Designing a minibinder for a Micrococcaceae peroxiredoxin

The surface that our binder covers on this Micrococcaceae peroxiredoxin consists of a helix and several neighbouring loops. It offers aromatic rings, a few positive charges and exposed backbone groups. The binder has 91 residues and meets this surface with its first and third helices. All the structures and binding effects here come from computation rather than measurement.

Target sequence: MVTGSSLPAPAAGQHAPAFALSNQYGELIESSAMGEDAFFLVFYPFAFSAVCGSELEELQKIHSEFTAQGVRILGISVDHKFALRTYAEQIHCGFDLLADFWPHGAVAKRYGAFNLESGAATRNTFLIQGERIIDSFSSPIHQARAITRYRQALELLK

Starting binder: HRRFVREDARELIRDARELIKEAREIGDPEAARLIPELAALIEEAEKKLEDDDDDDDDDDDEIRSLVQRLLDLAEQLRRRLWRVIREREQQ

Modelled complex:
């Protein structure tokens, strides 16, 4: 039984918890620096799993649809930035993967996207703009989030 | 790129030192047992990074190997610290 797999996530319209994390290349990515730019924050359990790889590869295939609208994709897991760099290279991922490494899963916890039993992030996605949650969705740990759901979220942006 | 390997090593060393600091504060015996080996790897890696002979490809391979070993131990320490923190919060 999966207990504590996710605390209540912030709902649409609520404040998006702040973060400042390194990406896979050691660059600091700060939510406060996004201004009014919209971005997806895509939690996933850990690098190198088959579901995570397939899911992130599918997102990479349509990444141009996001960038055409000025929308960033930020993946986030508890992995160290070195593991994330290797992972990104293996799956040819061109968007940022953020390391929620230490304190362990602290950002995931603030988003209600942390599984207390496994010590890994859940599969929650948040669309954020102006420090506010615009949309959110999730899938079970063994199921990729659907690309069509990302496209639906994109249509919510003005 | 050579610059990325050395930069990666420096960043990992900073992360590993933070974990060592946390391990000392938390006081868990299992976490503490990882500190000597991790500290020795940090010292070895810092020595390699201060070497001006960075044109030598063998040095870069040695740095990559040290980075992987550092990462493996840092991950072990981080997971142990997470478990200890979780257990203490549940008490």
């Amino acid at each position: 039984m999966v207990t504590g797999s996710s605390l209540p996530a912030p709902a649409a319209g609520q404040h998006a918890p702040a973060f400042a994390l390194s990406n896979q290349y050691g660059e600091l990515i700060e939510s406060s620096a996004m201004g009014e730019d919209a971005f997806f924050l895509v939690f996933y359990p850990f690098a190198f799993s088959a579901v995570c790889g397939s899911e992130l590869e599918e997102l990479q295939k349509i990444h141009s649809e996001f960038t055409a609208q000025g929308v960033r994709i930020l993946g986030i897991s508890v992995d160290h930035k070195f593991a994330l760099r290797t992972y990104a290279e293996q799956i040819h991922c061109g968007f940022d993967l953020l390391a929620d490494f230490w304190p362990h899963g602290a950002v995931a916890k603030r988003y209600g996207a942390f599984n207390l039993e496994s010590g890994a992030a859940t599969r929650n996605t948040f669309l954020i703009q102006g420090e506010r949650i615009i949309d959110s969705f999730s899938s079970p740990i063994h199921q990729a989030r659907a690309i069509t759901r990302y496209r639906q979220a994109l249509e919510l942006l003005k | 790129h050579r610059r990325f390997v050395r930069e990666d090593a420096r960043e990992l060393i900073r992360d590993a030192r933070e974990l060592i600091k946390e391990a000392r504060e938390i006081g868990d015996p299992e976490a503490a047992r990882l500190i000597p080996e991790l500290a020795a790897l940090i010292e070895e890696a810092e020595k390699k990074l201060e070497d001006d002979d960075d044109d030598d490809d063998d040095d870069d391979d040695e740095i990559r190997s040290l980075v992987q070993r550092l990462l493996d131990l840092a991950e072990q320490l981080r997971r142990r610290l997470w478990r200890v923190i979780r257990e203490r919060e549940q008490q």

Target residues are always marked as such, and all others belong to the binder. Each candidate is built on the running best, initially the starting design, and compared with it. Mutations carry forward only when a candidate takes its place.

Our model suggests that E11F+E22M greatly hinders recognition of the target. Beforehand, E11 on helix 1 forms a salt bridge with target K81, and E22 rests against target W102. Both charges are removed, and the variant cannot be placed reliably, so there are no new contacts to tell us which mutation matters more.

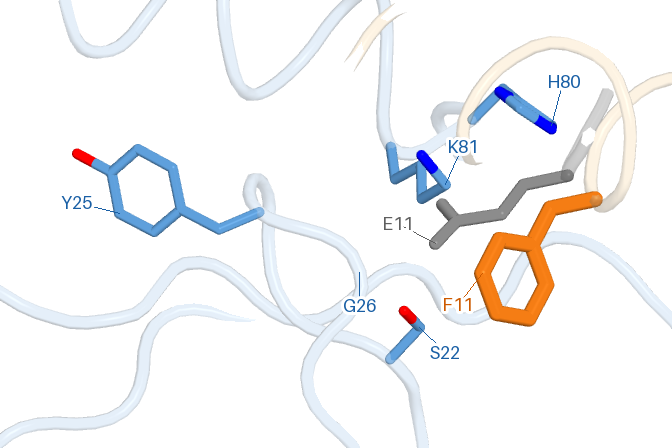
E11F near target H80 and K81, with the old side chain gray, the new one orange and target residues blue. Here and below, any dashes link polar atoms that lie close in one sampled model; the text counts only contacts that most of the models share.

The model suggests that E11S+R78Q leaves affinity about where it was. S11 replaces the salt bridge to target K81 with a hydrogen bond. On helix 3, Q78 keeps arginine's contacts with target V78, F101, W102 and H104, and adds a hydrogen bond to the backbone of target F101. A loss and a gain may cancel, and neither mutation is kept.

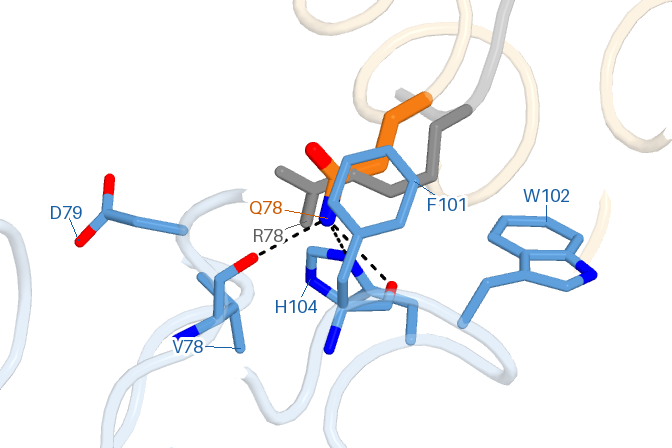
R78Q among target V78, F101, W102 and H104.

Once D15W+E18F is in the sequence, predicted affinity is far lower. D15 originally hydrogen-bonds to target H80, while E18 only grazes target W102. No dependable binding arrangement emerges for the variant, perhaps because large rings fit poorly where a short polar contact used to be.

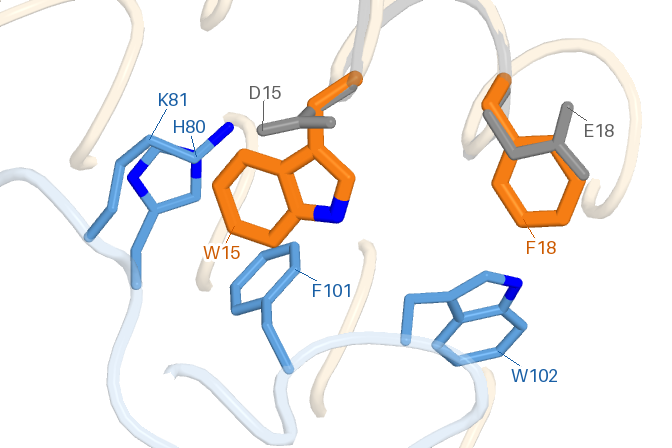
D15W+E18F laid onto the earlier pose, near target H80 and W102.

Of the two, the running best and the L12I+R79M variant, the better predicted binder is the variant. L12 lies against target F82, whereas I12, which branches closer to the backbone, also reaches target H80. R79 has no stable partner, but M79 meets target H104, and R78 gains a hydrogen bond to the backbone of target F101. Either new nonpolar contact could help, and both mutations carry forward.

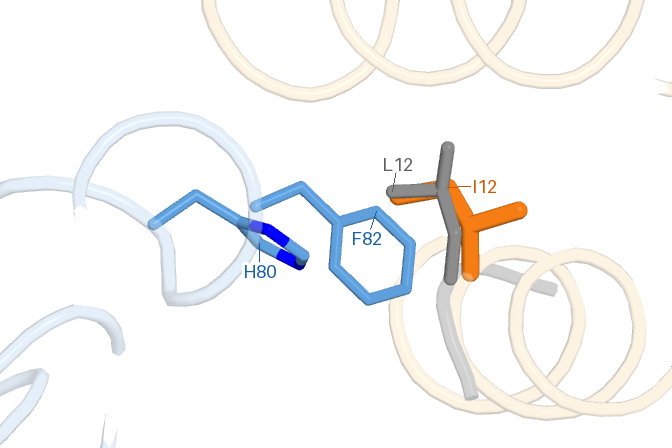
L12I beside target H80 and F82.

If E11W+R86Y were made, we would expect binding to be badly compromised. W11 exchanges the salt bridge for packing against target G26 and K81. Y86 touches target L116 but lacks arginine's hydrogen bond to its backbone. I12 also loses target F82, and M79 loses target H104. The new packing apparently fails to repay these losses.

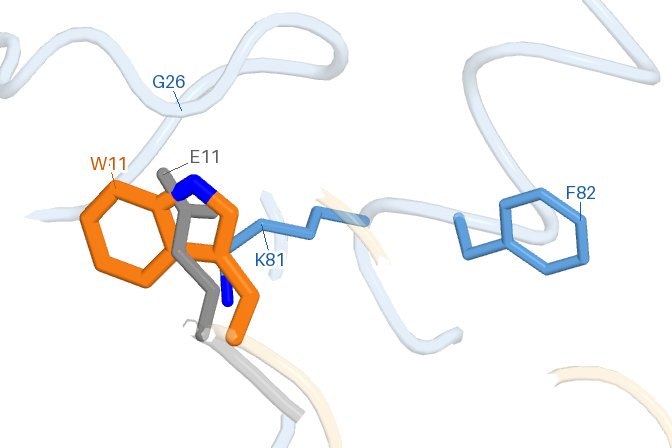
E11W beside target G26, K81 and F82.

Our model suggests that E22D+W82F enhances recognition of the target. The shorter D22 still rests against target W102 and now hydrogen-bonds to it. Binder F82 keeps tryptophan's contacts with target H104, F114, L116 and G119, giving up only target S118. The salt bridge to target K81 passes from E11 to D15. The added hydrogen bond, the smaller ring or both may be responsible, and the pair is kept.

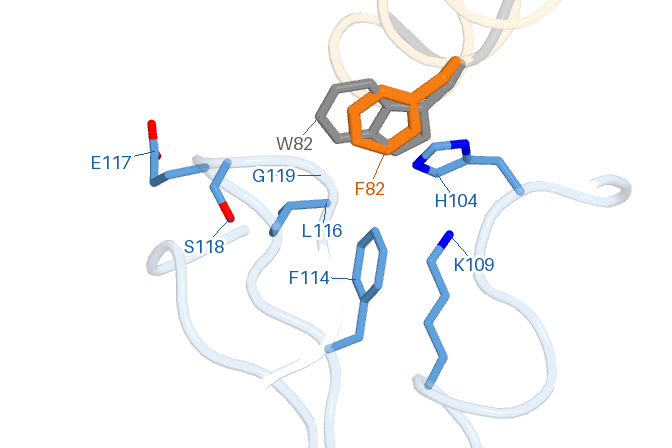
W82F among target H104, F114, L116, S118 and G119.

The model suggests that E11Y+F82Y leaves affinity lower than before. E11 now only brushes the target, while Y11 lies against target S22, G26, H80 and K81, hydrogen-bonding to the first. Y82 trades packing against target L116 for a hydrogen bond to its backbone. R86 also stops packing there, and the salt bridge to target K81 moves from D15 to D8. Extra contacts need not improve a design.

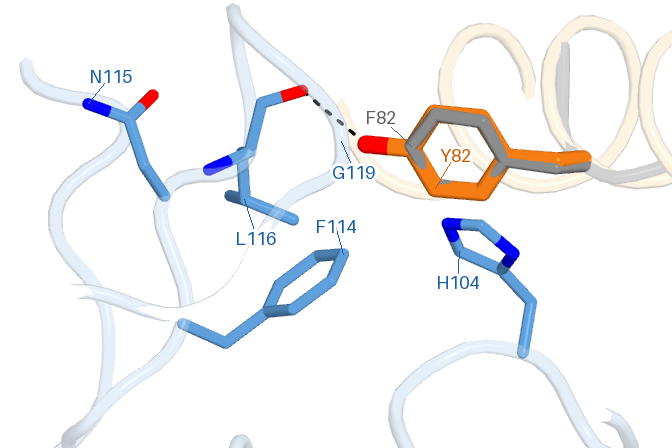
F82Y among target H104, F114, L116 and G119.

Once R3L+F82Y is in the sequence, affinity is expected to be lower. R3, in a loop, has a salt bridge with target E89, and L3 finds no lasting partner. Y82 makes the same trade as before. Both tyrosine candidates fall behind, which suggests that this site prefers a ring without a hydroxyl, although neither isolates F82Y.

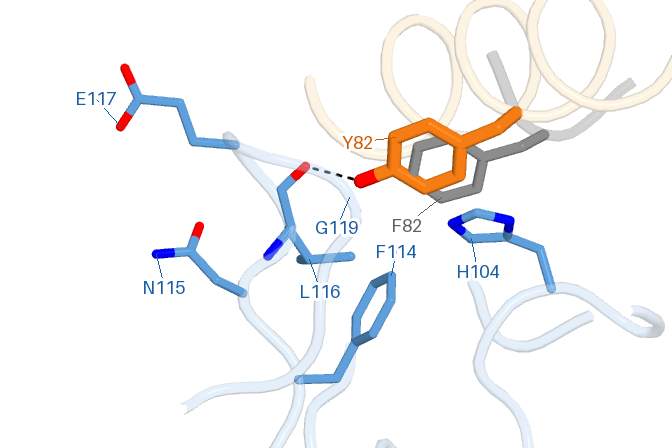
F82Y beside target F114, N115, L116 and E117.

Between the running best and the D8G+L71Y variant, the better predicted binder is by far the running best. D8 packs against target F82 and pairs with target R85, whereas G8 scarcely reaches that ring and loses the salt bridge. Glycine also tends to destabilize helices. Y71 keeps leucine's contacts with target H80 and F82 and adds target A83, so the visible loss is at position 8, though either mutation could contribute.

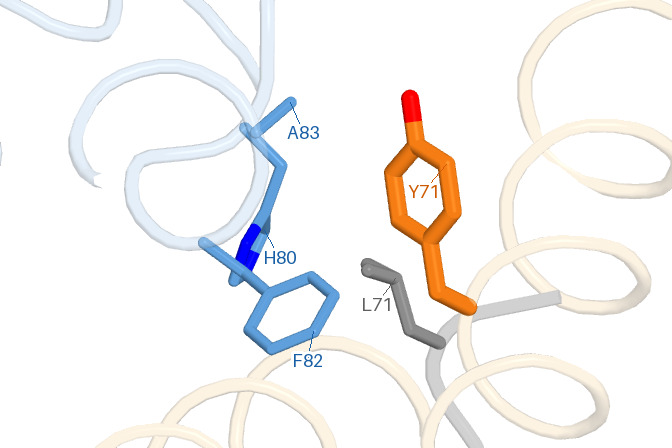
L71Y beside target H80, F82 and A83.

If A74L+R78Q were made, the model says, binding would probably improve. A74 makes no regular contact, but the longer L74 reaches the ring of target F101. Q78 preserves arginine's contacts and adds a hydrogen bond to the backbone of target F101, a role suited to an amide that can both donate and accept. E11 also regains its salt bridge. R78Q brought no net gain alongside E11S, so its share is uncertain. Both mutations join the running best.

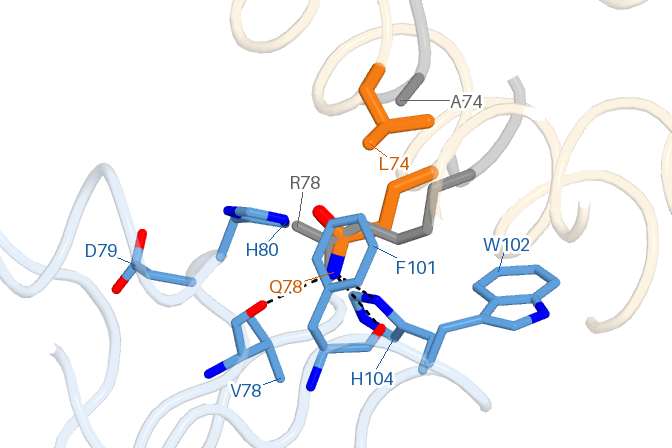
A74L+R78Q near target V78, F101, W102 and H104.

Our model suggests that L19H+F82T severely hinders recognition of the target. L19 sits against target F101 and W102, and binder F82 against the patch around target F114. Both become more polar, and threonine is also much smaller than phenylalanine. Lost hydrophobic packing is a plausible cause, but there is no trustworthy complex to inspect.

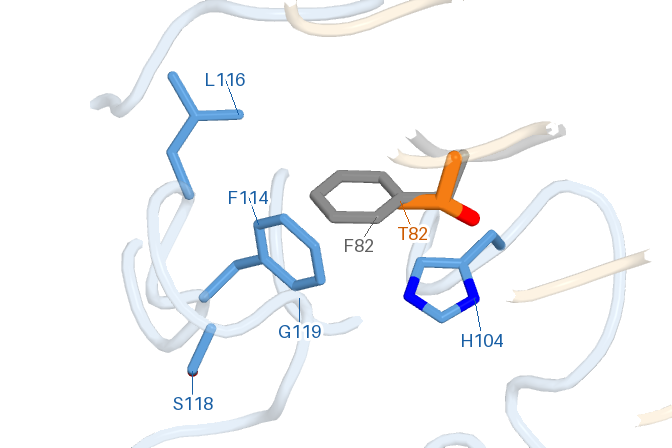
F82T laid onto the earlier pose, near target H104, F114 and L116.

The model suggests that I12W+L81I leaves affinity much lower than before. Position 12 still touches target H80 and F82, and position 81 still touches target W102, so the contacts do not explain the drop. Tryptophan's bulk or isoleucine's weaker preference for helices might play a part.

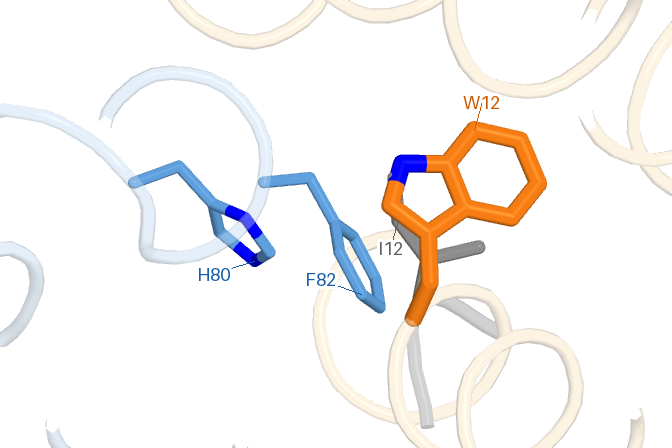
I12W beside target H80 and F82.

With D15L+L81F in the sequence, computed affinity falls sharply. L15 gives up the hydrogen bond to target H80 and lies against target F101 and W102. F81, like leucine, contacts target W102. The binder shifts, separating I12 from target H80, V67 from target F82 and L74 from target F101. New hydrophobic contacts seem to come at the expense of the wider fit.

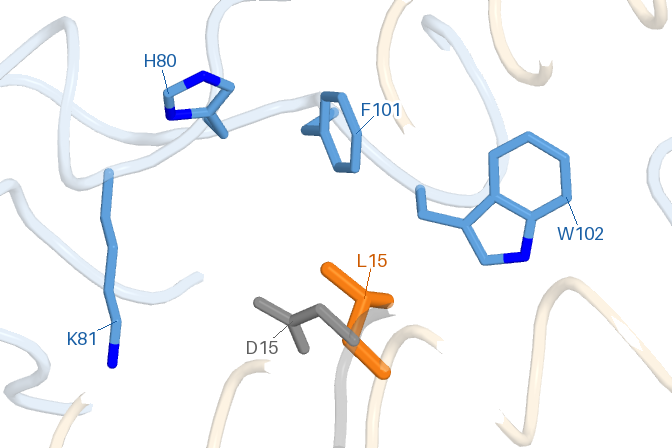
D15L near target H80, K81, F101 and W102.

Of the running best and the I12Q+Q78I variant, the running best is predicted to bind far better. The mutations put a polar group where I12 meets the rings of target H80 and F82, and a hydrocarbon where Q78 hydrogen-bonds to target V78, F101 and H104. Either mismatch could explain why the model finds no convincing way to dock the variant.

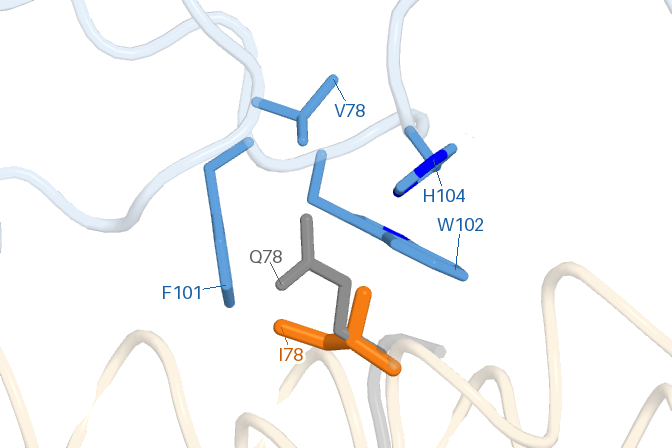
Q78I laid onto the earlier pose, near target V78, F101, W102 and H104.

If E75M+L81M were made, predicted binding would be essentially untouched. E75 sits near the like charge of target D79. M75 removes that pairing but only skims target A83, while M81 takes over leucine's contact with target W102. The repulsion may cost little, and the running best stays.

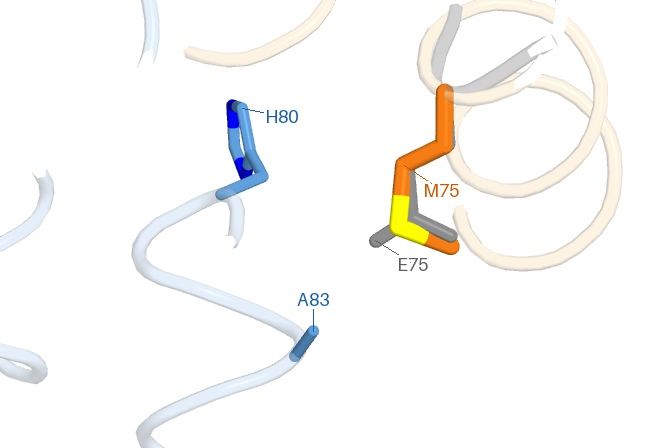
E75M near target H80 and A83.

Our model suggests that D15F+F82W strongly hinders recognition of the target. Phenylalanine cannot supply D15's hydrogen bond to target H80, W82 restores the larger ring near target F114, and the variant has no reliable placement. Earlier designs dock with W82, so suspicion falls mainly on D15F.

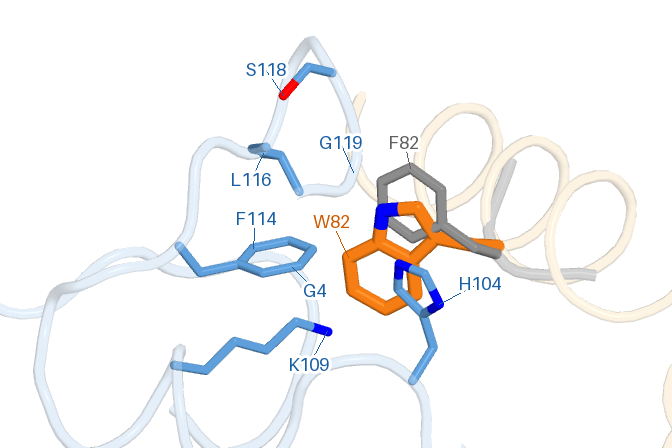
F82W laid onto the earlier pose, near target H104, F114, L116 and G119.

The best design overall carries L12I+E22D+A74L+R78Q+R79M+W82F. It is predicted to bind far better than the starting design, and its interface is modelled with confidence.

Final binder: HRRFVREDAREIIRDARELIKDAREIGDPEAARLIPELAALIEEAEKKLEDDDDDDDDDDDEIRSLVQRLLDLLEQLQMRLFRVIREREQQ

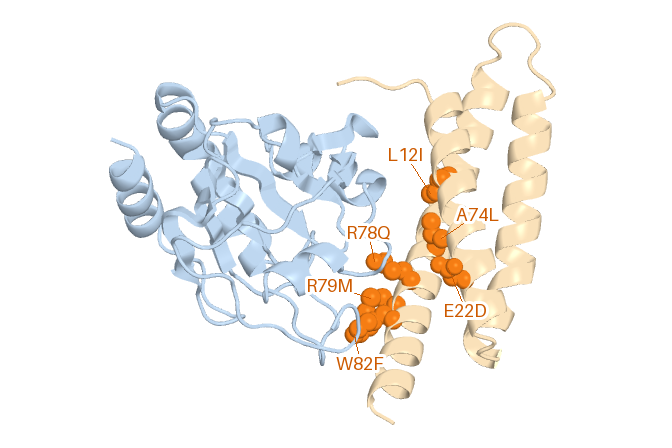
The whole final complex, with the target pale blue, the binder pale orange and side chains that differ from the start as orange spheres.

What does this target want? Because the mutations come in pairs, single-position preferences are inferences. The predictions favor moderately sized hydrophobic side chains against its rings: I12, V67 and L71 around target F82; L19, L74 and L81 around target F101 and W102; and M79 and binder F82 by target H104. They also favor well-placed polar groups: acids at 8 and 11 for target R85 and K81, aspartates at 15 and 22 for target H80 and W102, and Q78 and R86 for the exposed loop backbone.

The predictions disfavor candidates with aromatic rings at 11, hydrophobic residues at 15 or 78, glycine at 8, tryptophan or glutamine at 12, or a hydroxyl at 82. They reward filling out the nonpolar packing while preserving the hydrogen bonds and salt bridges around it.